The site on this PIN domain-containing protein from Candidatus Naiadarchaeales poses a problem of mixed chemistry. Hydrophobic side chains lie among acidic and basic ones, on a surface assembled from helices, strands and loops. A binder has to cover the nonpolar parts without leaving charges or backbone groups buried and unpaired.

Target sequence: MKVHKVLADTNTLIYAAQKKRDLFDDLQKYLGAFELIVLSAVKEELEKQAERAKKLKRTRSPAKIALELLRGHAKTVQYSIKGKSTDDLILDYAKKNDCLVLTNDRSLKRRLAAAGVKVVPAELFTRKFG

Starting binder, a 121-residue nanobody (VHH): EVQLVESGGGTVQPGGSLRLSCEVSGTDYNVYSMGWDRQAPGKQRELVATISLFGRPTYADSVKGRFAISRDKDKNTVYLEMNNLKPEDTAVYYCDVGIVNRETRVHHRSWGQGTQVTVSS

The two are predicted to dock like this:
């Protein structure tokens, strides 16, 4: 029984929070057993967005909801490379650790495909299965 | 490890009602999804109903309007109210939960032992 490693980008986590998607159930239906990995850079982006929303006194913060969803459900990995963007880190980590990447970002998808990294298709999760 | 205790199955006449329940216990897991599957003899297991972490129910087309799923977050218990039962609802019904290990963060599903529902014509 294989436990799949799934790496999520920031925008996908925000989207799931905004739509209140059952991300974990969708991934489990598609993959079976899995662990969700969130790089420290992605978590920091979520934290910055949540803090900005607090300063603006917004009643709704998808970033805060995303952070709460991750608590107890995802493994945070400290991962940084000098001079690398968050997308660079996702690509580098996923390649080295045989991760599937969950993203809707077309540019990131193209880079992942060029590097031989598999992408979990978000379109499959927006369709009902079963 | 997680334990699932199912109850509420039995035999009813067509048009009758039953209420299934499943209590989930375990110290090493968080439960984020609860639901029910069923399997009739000679058929594949099929999803009957799920209820998400946010409380949103989803139903198989064959049971919409007749079955209602609910959960009690305080007790980690899921219920399936089955109304207007038909002979084709006869099956073993399995509690079905999505769980995550608190330490490893590994997500997987766990199923109960099943409870028989029989609708005699």
């Amino acid at each position: 029984m294989k436990v799949h490693k799934v790496l999520a980008d920031t925008n996908t986590l925000i989207y799931a929070a905004q739509k209140k998607r059952d991300l974990f159930d969708d991934l489990q239906k598609y993959l079976g057993a899995f662990e969700l990995i969130v790089l420290s850079a992605v978590k920091e982006e979520l934290e910055k967005q949540a803090e900005r929303a607090k300063k603006l006194k917004r009643t709704r913060s998808p970033a805060k909801i995303a952070l709460e969803l991750l608590r107890g459900h995802a493994k945070t990995v400290q991962y940084s490379i000098k001079g690398k963007s968050t997308d660079d880190l996702i690509l580098d980590y996923a390649k080295k650790n045989d991760c599937l990447v969950l993203t809707n970002d077309r540019s990131l998808k193209r880079r992942l495909a060029a590097a031989g990294v598999k992408v979990v298709p978000a379109e499959l999760f927006t369709r009902k299965f079963g | 490890e997680v334990q699932l205790v199912e109850s509420g199955g039995g035999t009813v006449q067509p048009g009758g009602s039953l209420r299934l329940s499943c209590e989930v216990s375990g110290t090493d897991y968080n439960v984020y999804s609860m639901g029910w599957d069923r399997q009739a003899p000679g058929k594949q297991r099929e999803l009957v109903a799920t209820i998400s972490l946010f409380g949103r129910p989803t139903y198989a087309d064959s049971v919409k309007g007749r079955f209602a799923i609910s959960r009690d977050k305080d007790k980690n218990t899921v219920y399936l109210e089955m109304n207007n039962l038909k002979p084709e609802d006869t099956a073993v019904y399995y509690c079905d939960v999505g769980i995550v290990n608190r330490e490893t963060r590994v997500h997987h599903r766990s199923w109960g032992q099943g409870t028989q529902v029989t609708v005699s014509s």

Residues are numbered sequentially along each chain, without an antibody numbering scheme. Every structure and binding outcome here came from computation, and nothing was measured. Each variant was compared with its parent, the best design up to that point.

## Variant 1: Val100Phe

Val100, in the binder's CDR3, rested against target His73. What Val100Phe did to predicted binding was weaken it, and the parent was kept.

The phenylalanine reached target Gly72 as well as His73, and binder Asn30 and Leu53 gained contacts with the same loop. Binder Arg105, however, lost its packing against Gly72 and Ala74. The larger ring may have crowded a well-placed neighbor.

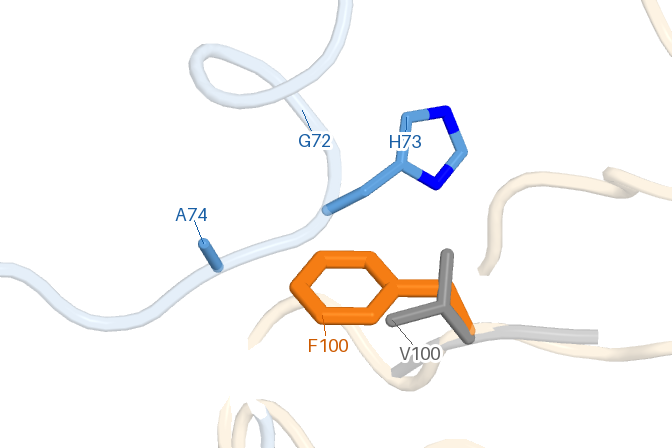
Val100Phe beside target Gly72, His73 and Ala74, with the old side chain in gray, the new one in orange and target residues in blue. These views use one predicted model apiece and draw its polar contacts as dashes; the text counts only contacts that most of the models share.

## Variant 2: Asn30Asp

Asn30 in CDR1 only grazed target Gly72. Relative to the parent, Asn30Asp made the predicted interaction weaker, and it was dropped.

The aspartate had no consistent target contact, and binder His107 exchanged its hydrogen bond to the His73 backbone for another to the same residue. Unlike asparagine, a carboxylate cannot donate a hydrogen bond to a backbone carbonyl, which may have mattered near Gly72.

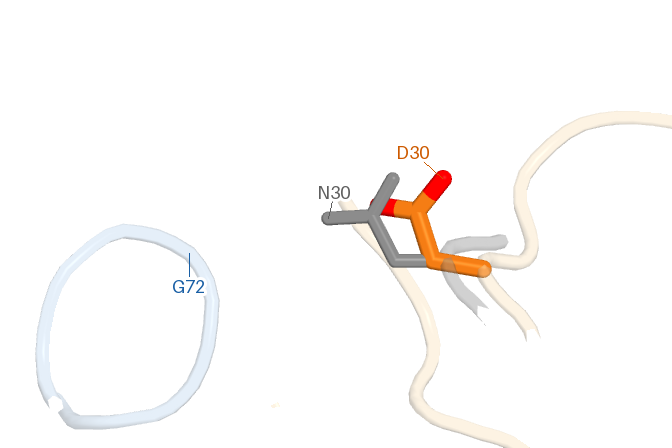
Asn30Asp with target Gly72.

## Variant 3: His108Phe

His108 in CDR3 lay against target Ala33. With His108Phe in place, the binder appeared to match the parent in predicted binding, so histidine stayed.

The new ring made only glancing contact with target Gln28 and Ala33. This suggested that the imidazole contributed little that was specific.

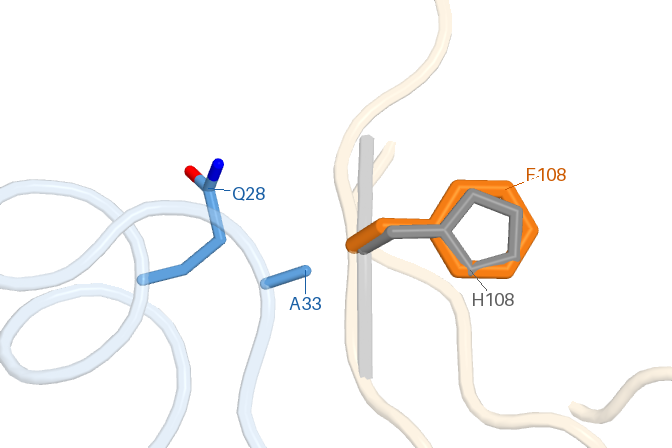
His108Phe with target Gln28 and Ala33.

## Variant 4: Phe54Trp

Phe54 in CDR2 contacted target Lys20 and Leu69. The modelled effect of Phe54Trp was to strengthen binding, and this variant became the parent.

Tryptophan kept both contacts, extended to Ile65 and hydrogen-bonded to the backbone of Lys20 and Arg21. Nearby, binder Ser52 traded simple packing against target Asp22 for a hydrogen bond, while Ser33 lost some contact with Asp25. The indole probably suited this spot because it offers both a broad nonpolar face for the helix side chains and an NH for the adjoining loop.

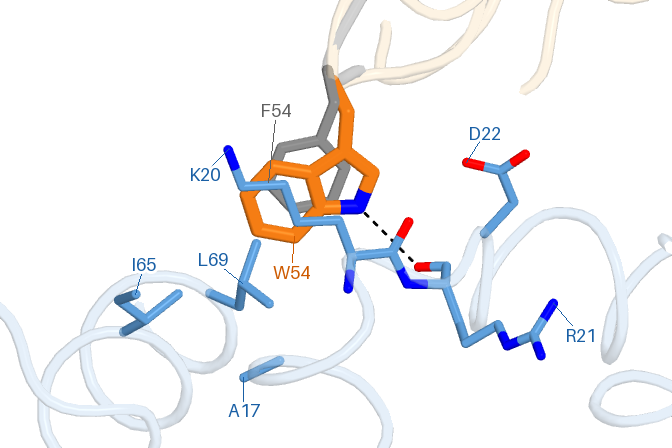
Phe54Trp with target Ala17, Lys20, Arg21, Asp22, Ile65 and Leu69.

## Variant 5: Ser33Gln and Leu53Met

Ser33 in CDR1 hydrogen-bonded to target Asp25, and Leu53 in CDR2 brushed target Leu69. Together, Ser33Gln and Leu53Met made the computed interaction weaker than the parent's, and neither was kept.

Methionine settled against target Phe24 and Leu69, but glutamine touched Asp25 without hydrogen-bonding to it. The binder also lost the bond from Ser52 to Asp22 and the contact of Trp54 with Ile65. The polar losses may have outweighed the added packing, although the two substitutions could not be judged separately.

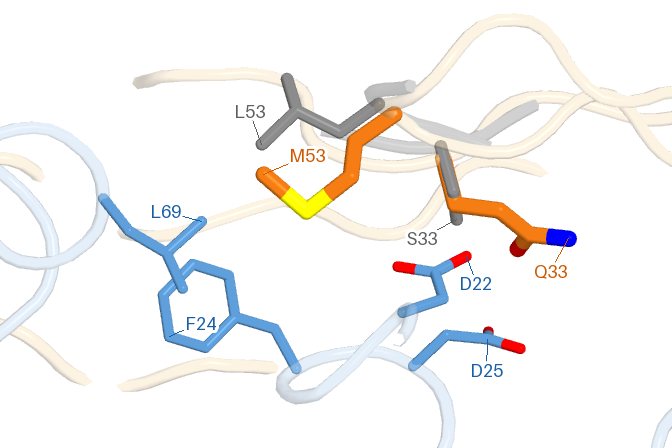
Ser33Gln and Leu53Met with target Asp22, Phe24, Asp25 and Leu69.

## Variant 6: Arg56Ile and Arg105Met

Arg56 in CDR2 formed a salt bridge with target Asp22 and a hydrogen bond to the Lys20 backbone. Arg105 in CDR3 lay along target Gly72 to Lys75 and bonded to the Ala74 backbone. Carrying Arg56Ile and Arg105Met, the binder was predicted to bind about as well as the parent, which was retained.

Isoleucine touched Lys20, and methionine covered the same stretch as Arg105. The polar bonds of both arginines disappeared, as did the Ser52 hydrogen bond, while binder Ser33, Ser52 and Leu53 gained packing. Nonpolar contact may have compensated, or one substitution may have offset the other.

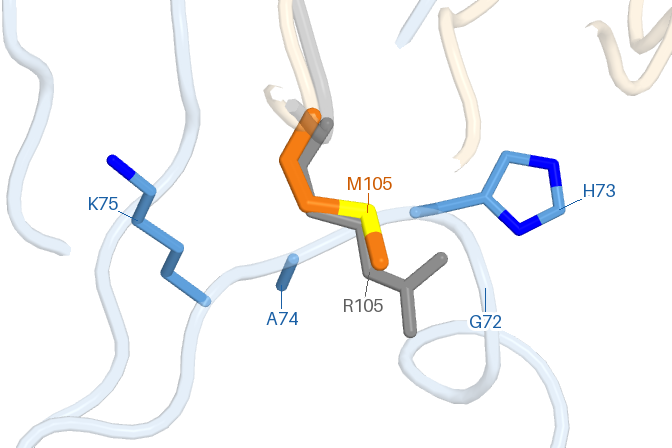
Arg105Met with target Gly72, His73, Ala74 and Lys75.

## Variant 7: Val106Leu

Val106 in CDR3 sat against target Val3. What Val106Leu did to computed binding was weaken it, so valine remained.

Leucine still touched Val3, and binder Ser52 added contact with Asp22, so the contacts did not explain the result. One possibility is that β-branched valine better supported the extended backbone beside binder His107, which paired with the main chain of target Phe34.

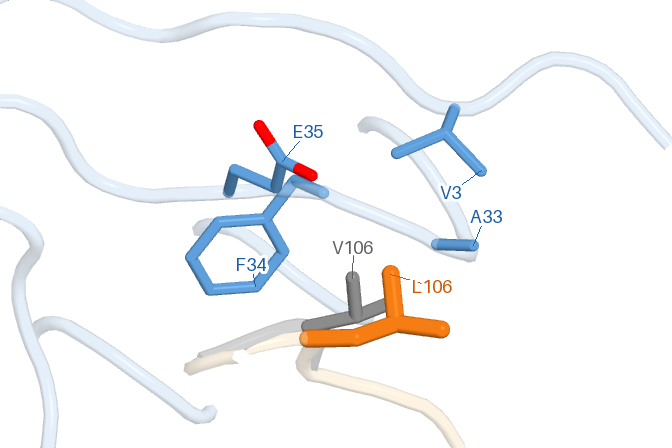
Val106Leu with target Val3, Ala33, Phe34 and Glu35.

## Variant 8: Ser52Val

Ser52 in CDR2 hydrogen-bonded to target Asp22. Compared with the parent, Ser52Val gave a weaker predicted interaction and was set aside.

Valine pressed against Asp22 and Asp25 with no hydroxyl to offer either carboxylate, probably a poor exchange. Binder Trp54 and His107 also lost their bonds to the backbone of Lys20 and His73, respectively, and binder Arg109 came close to the like-charged target Lys29.

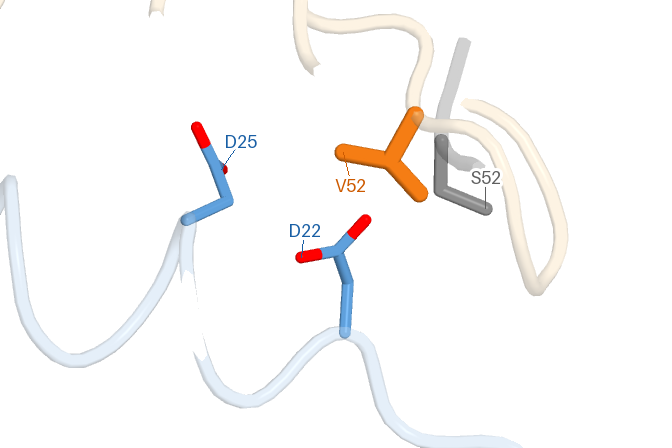
Ser52Val with target Asp22 and Asp25.

## Variant 9: Leu53Ile

Binder Leu53 still had only marginal contact with target Leu69. With Leu53Ile in place, the binder was predicted to outbind the parent, and the substitution was carried forward alongside Trp54.

Isoleucine fitted against target Phe24 and Leu69, while binder Tyr32 lost contact with Asp25. The isomers differ in where they branch, so shape probably brought nonpolar surface onto this patch. Methionine had reached the same residues, but only in a variant that also changed Ser33.

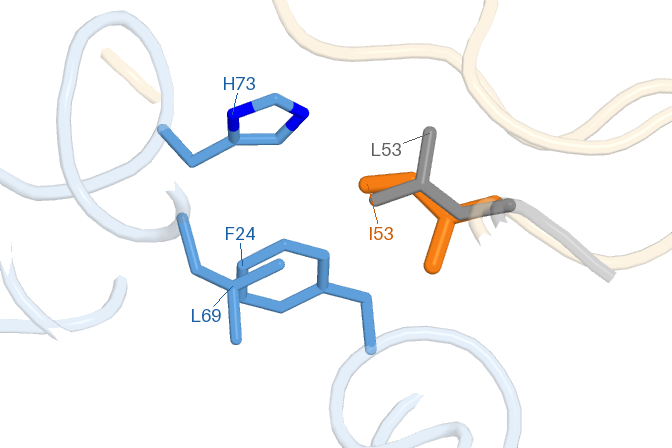
Leu53Ile with target Phe24, Leu69 and His73.

## Variant 10: Arg109Leu

Arg109 in CDR3 formed a salt bridge with target Asp25, and both touched and hydrogen-bonded to Gln28. The predicted effect of Arg109Leu was to weaken binding sharply, and the parent stood.

Leucine preserved only the packing against Gln28, and binder Ile53 slipped off Phe24. An aliphatic side chain could replace neither the charge nor the hydrogen-bond donors of arginine, which likely accounted for much of the loss.

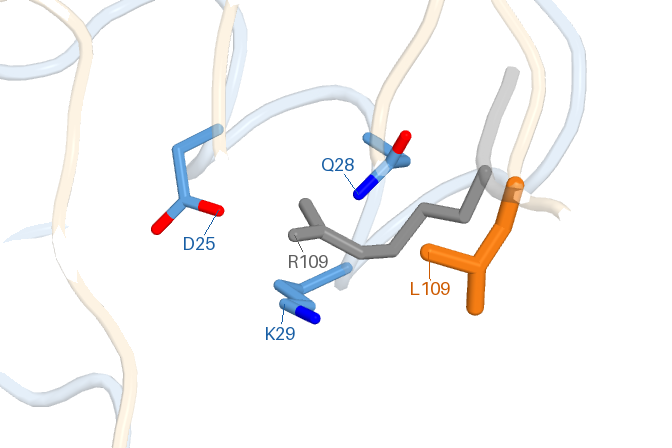
Arg109Leu with target Asp25, Gln28 and Lys29.

## Variant 11: Val106Leu with Ile53 present

In the parent containing Ile53, binder Val106 still contacted target Val3. Relative to this parent, Val106Leu again made the modelled interaction weaker and was discarded.

Leucine kept the Val3 contact. This time binder His108 lost its hold on Ala33, and Tyr32 regained Asp25. Because the side effects differed between the two attempts, a local preference for valine's shape seemed the simpler explanation.

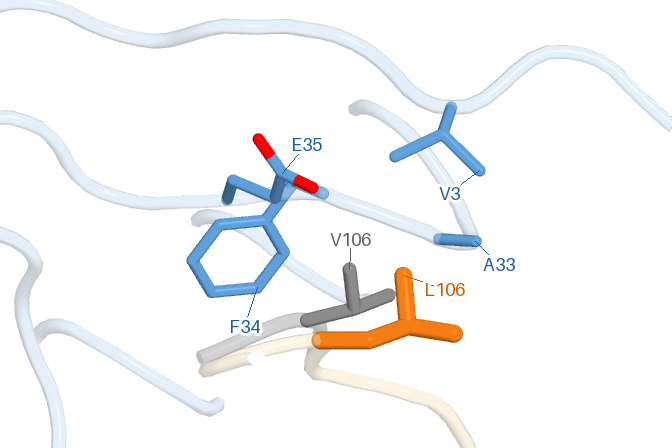
Val106Leu in the Ile53 background, with target Val3, Ala33, Phe34 and Glu35.

## Variant 12: Ser33Gly

Binder Ser33 supplied a hydrogen bond to target Asp25. With Ser33Gly, the binder appeared to underperform the parent in predicted binding, so serine was kept.

Glycine scarcely reached Asp25. Binder Ile53 lost Phe24, and Arg56 lost its salt bridge to Asp22. Since neither glycine nor the earlier glutamine reproduced the hydrogen bond, a short hydroxyl-bearing side chain seemed to suit this position.

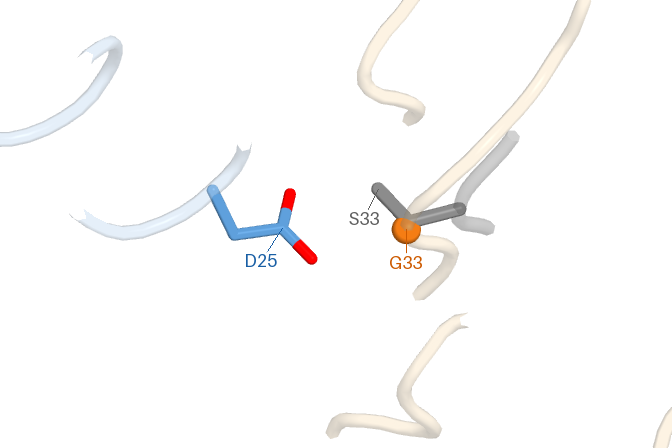
Ser33Gly with target Asp25.

## Variant 13: Gly98Asn and His108Leu

In CDR3, Gly98 lay just within reach of target Gln28, while His108 touched Ala33 and bonded to Gln28 through its own backbone. What Gly98Asn and His108Leu together did to predicted binding was strengthen it, and both entered the new parent.

Asparagine added a hydrogen bond to target Asp25, and leucine contacted target Met1 in place of the histidine's partners. An extra donor for the carboxylate and a nonpolar contact at the target's N terminus were both plausible gains. Neither substitution was tested alone, so the credit could not be divided.

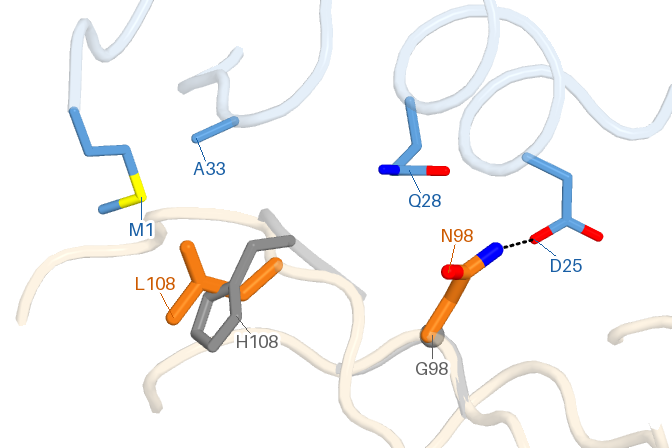
Gly98Asn and His108Leu with target Met1, Asp25, Gln28 and Ala33.

## Variant 14: His107Leu

His107 in CDR3 nestled against target Phe24, Phe34 and His73. It shared a main-chain hydrogen bond with Phe34 and also bonded to the His73 backbone. Relative to the parent, His107Leu made the computed interaction much weaker, and it was rejected.

Leucine kept both phenylalanines and the main-chain bond, and added Gln28, but lost His73 entirely. Binder Arg105 also left His73, Ile53 left Phe24, and Ser52 lost its bond to Asp22. New contacts from Asn30 and Tyr32 did not compensate. The imidazole probably anchored CDR3 by combining aromatic packing with a hydrogen bond that leucine could not supply.

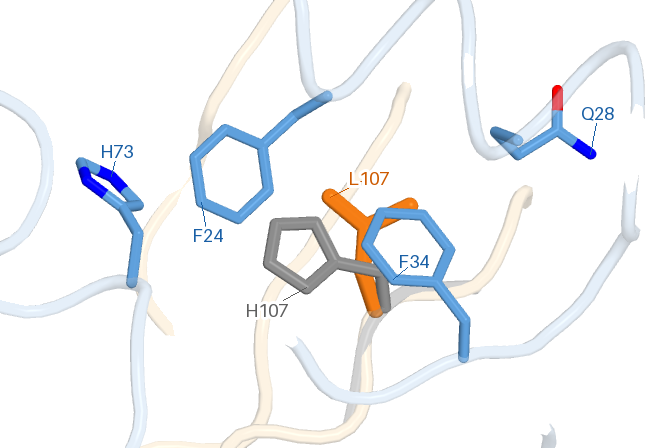
His107Leu with target Phe24, Gln28, Phe34 and His73.

## Variant 15: Ile53Gly

In the current parent, binder Ile53 leaned on target Phe24. With Ile53Gly in place, the binder was expected to bind less well than the parent, and isoleucine stayed.

Glycine had only faint contact with target Asp22 and Asp25. Binder Tyr32, Trp54 and Asn98 picked up contacts with Asp25, Asp22 and Gln28, respectively, but these apparently could not replace the hydrophobic cover over Phe24.

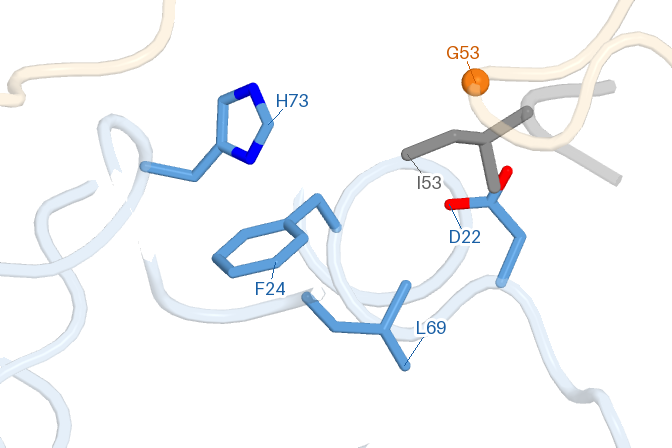
Ile53Gly with target Asp22, Phe24, Leu69 and His73.

## Variant 16: Ser52Arg and Trp54Asp

Binder Ser52 hydrogen-bonded to target Asp22, while Trp54 covered Lys20, Ile65 and Leu69 and bonded to the backbone of Lys20 and Arg21. The combined effect of Ser52Arg and Trp54Asp was to weaken predicted binding, and the parent was retained.

Arginine touched Asp22 without forming a salt bridge, and aspartate merely skimmed Lys20. Charges that looked complementary thus failed to pair. Losing the indole was a likely cause, though the serine's bond vanished in the same step.

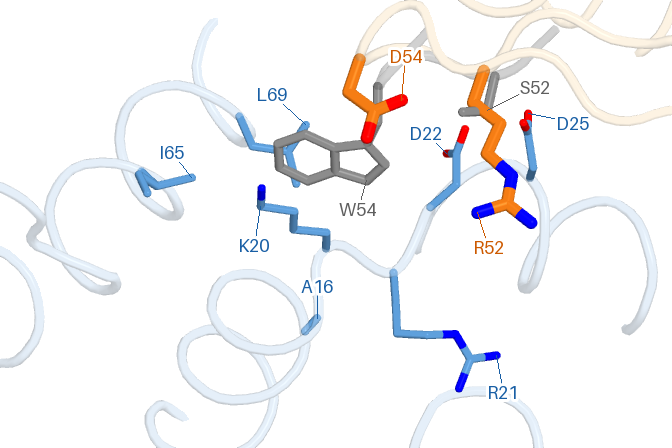
Ser52Arg and Trp54Asp with target Ala16, Lys20, Arg21, Asp22, Asp25, Ile65 and Leu69.

## Variant 17: Arg56Glu

Binder Arg56 formed a salt bridge with target Asp22, bonded to the Lys20 backbone and lay against Lys20 and Phe129. Relative to the parent, Arg56Glu made the predicted interaction weaker, and it was not adopted.

Glutamate found no stable partner, and binder Ser52 lost its bond to Asp22. Isoleucine had been tolerated here alongside Arg105Met, so the penalty may have come from placing a negative charge near Asp22 and giving up the packing, more than from losing the salt bridge alone.

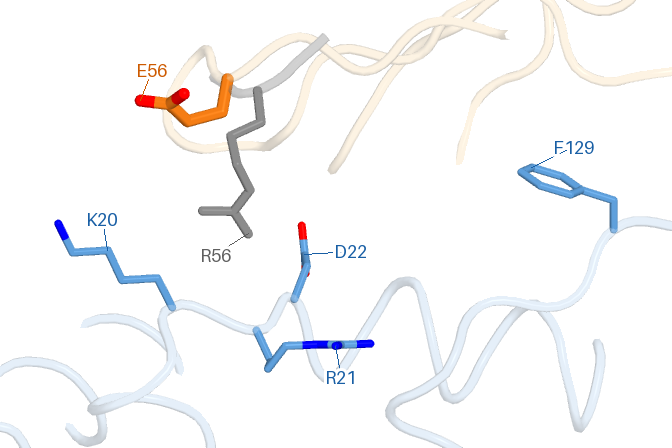
Arg56Glu with target Lys20, Arg21, Asp22 and Phe129.

## The best design and what the target wants

The best design was variant 13, which combined Leu53Ile, Phe54Trp, Gly98Asn and His108Leu. It was predicted to bind far better than the starting nanobody, and its interface was modelled with confidence.

Final sequence: EVQLVESGGGTVQPGGSLRLSCEVSGTDYNVYSMGWDRQAPGKQRELVATISIWGRPTYADSVKGRFAISRDKDKNTVYLEMNNLKPEDTAVYYCDVNIVNRETRVHLRSWGQGTQVTVSS

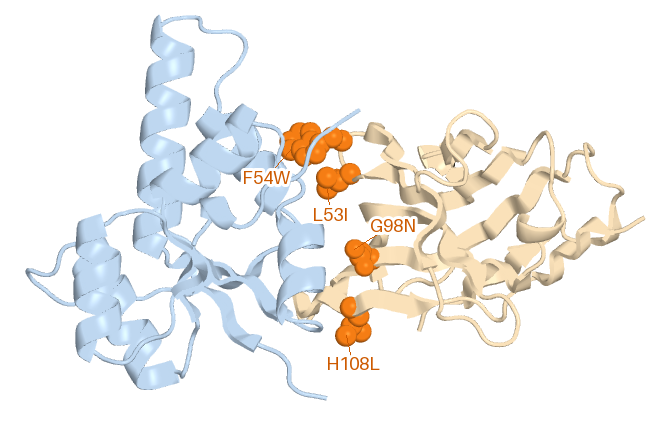
The whole final complex, with the target in pale blue, the binder in pale orange and side chains that differ from the start as orange spheres.

In CDR3, the predictions most strongly favored histidine at binder position 107, against target Phe24, Phe34 and His73, and arginine at 109, near Asp25 and Gln28. Leucine was very costly at either position. In the final model, however, Arg109 retained only its packing against Gln28, so its salt bridge may not have been a fixed feature.

In CDR2, they favored tryptophan at 54, spanning the target's Lys20 loop, Ile65 and Leu69, and isoleucine at 53 over Phe24. The target's Asp22 and Asp25 were best met by compact hydrogen-bond donors: serine at binder positions 52 and 33 and, as part of a paired change, asparagine at 98. Binder positions 56, 105 and 108 appeared more tolerant, although the evidence for the first two came from a double substitution.

The predictions argued against enlarging the binder's valines at 100 and 106, stripping positions 33 or 53 down to glycine, and putting valine against the aspartates at 52. They also disfavored acidic residues at 30 and 56, and at 54 in the one pairing tried. Overall, they favored close-fitting nonpolar surface that still supplied hydrogen bonds to the target's carboxylates and exposed backbone.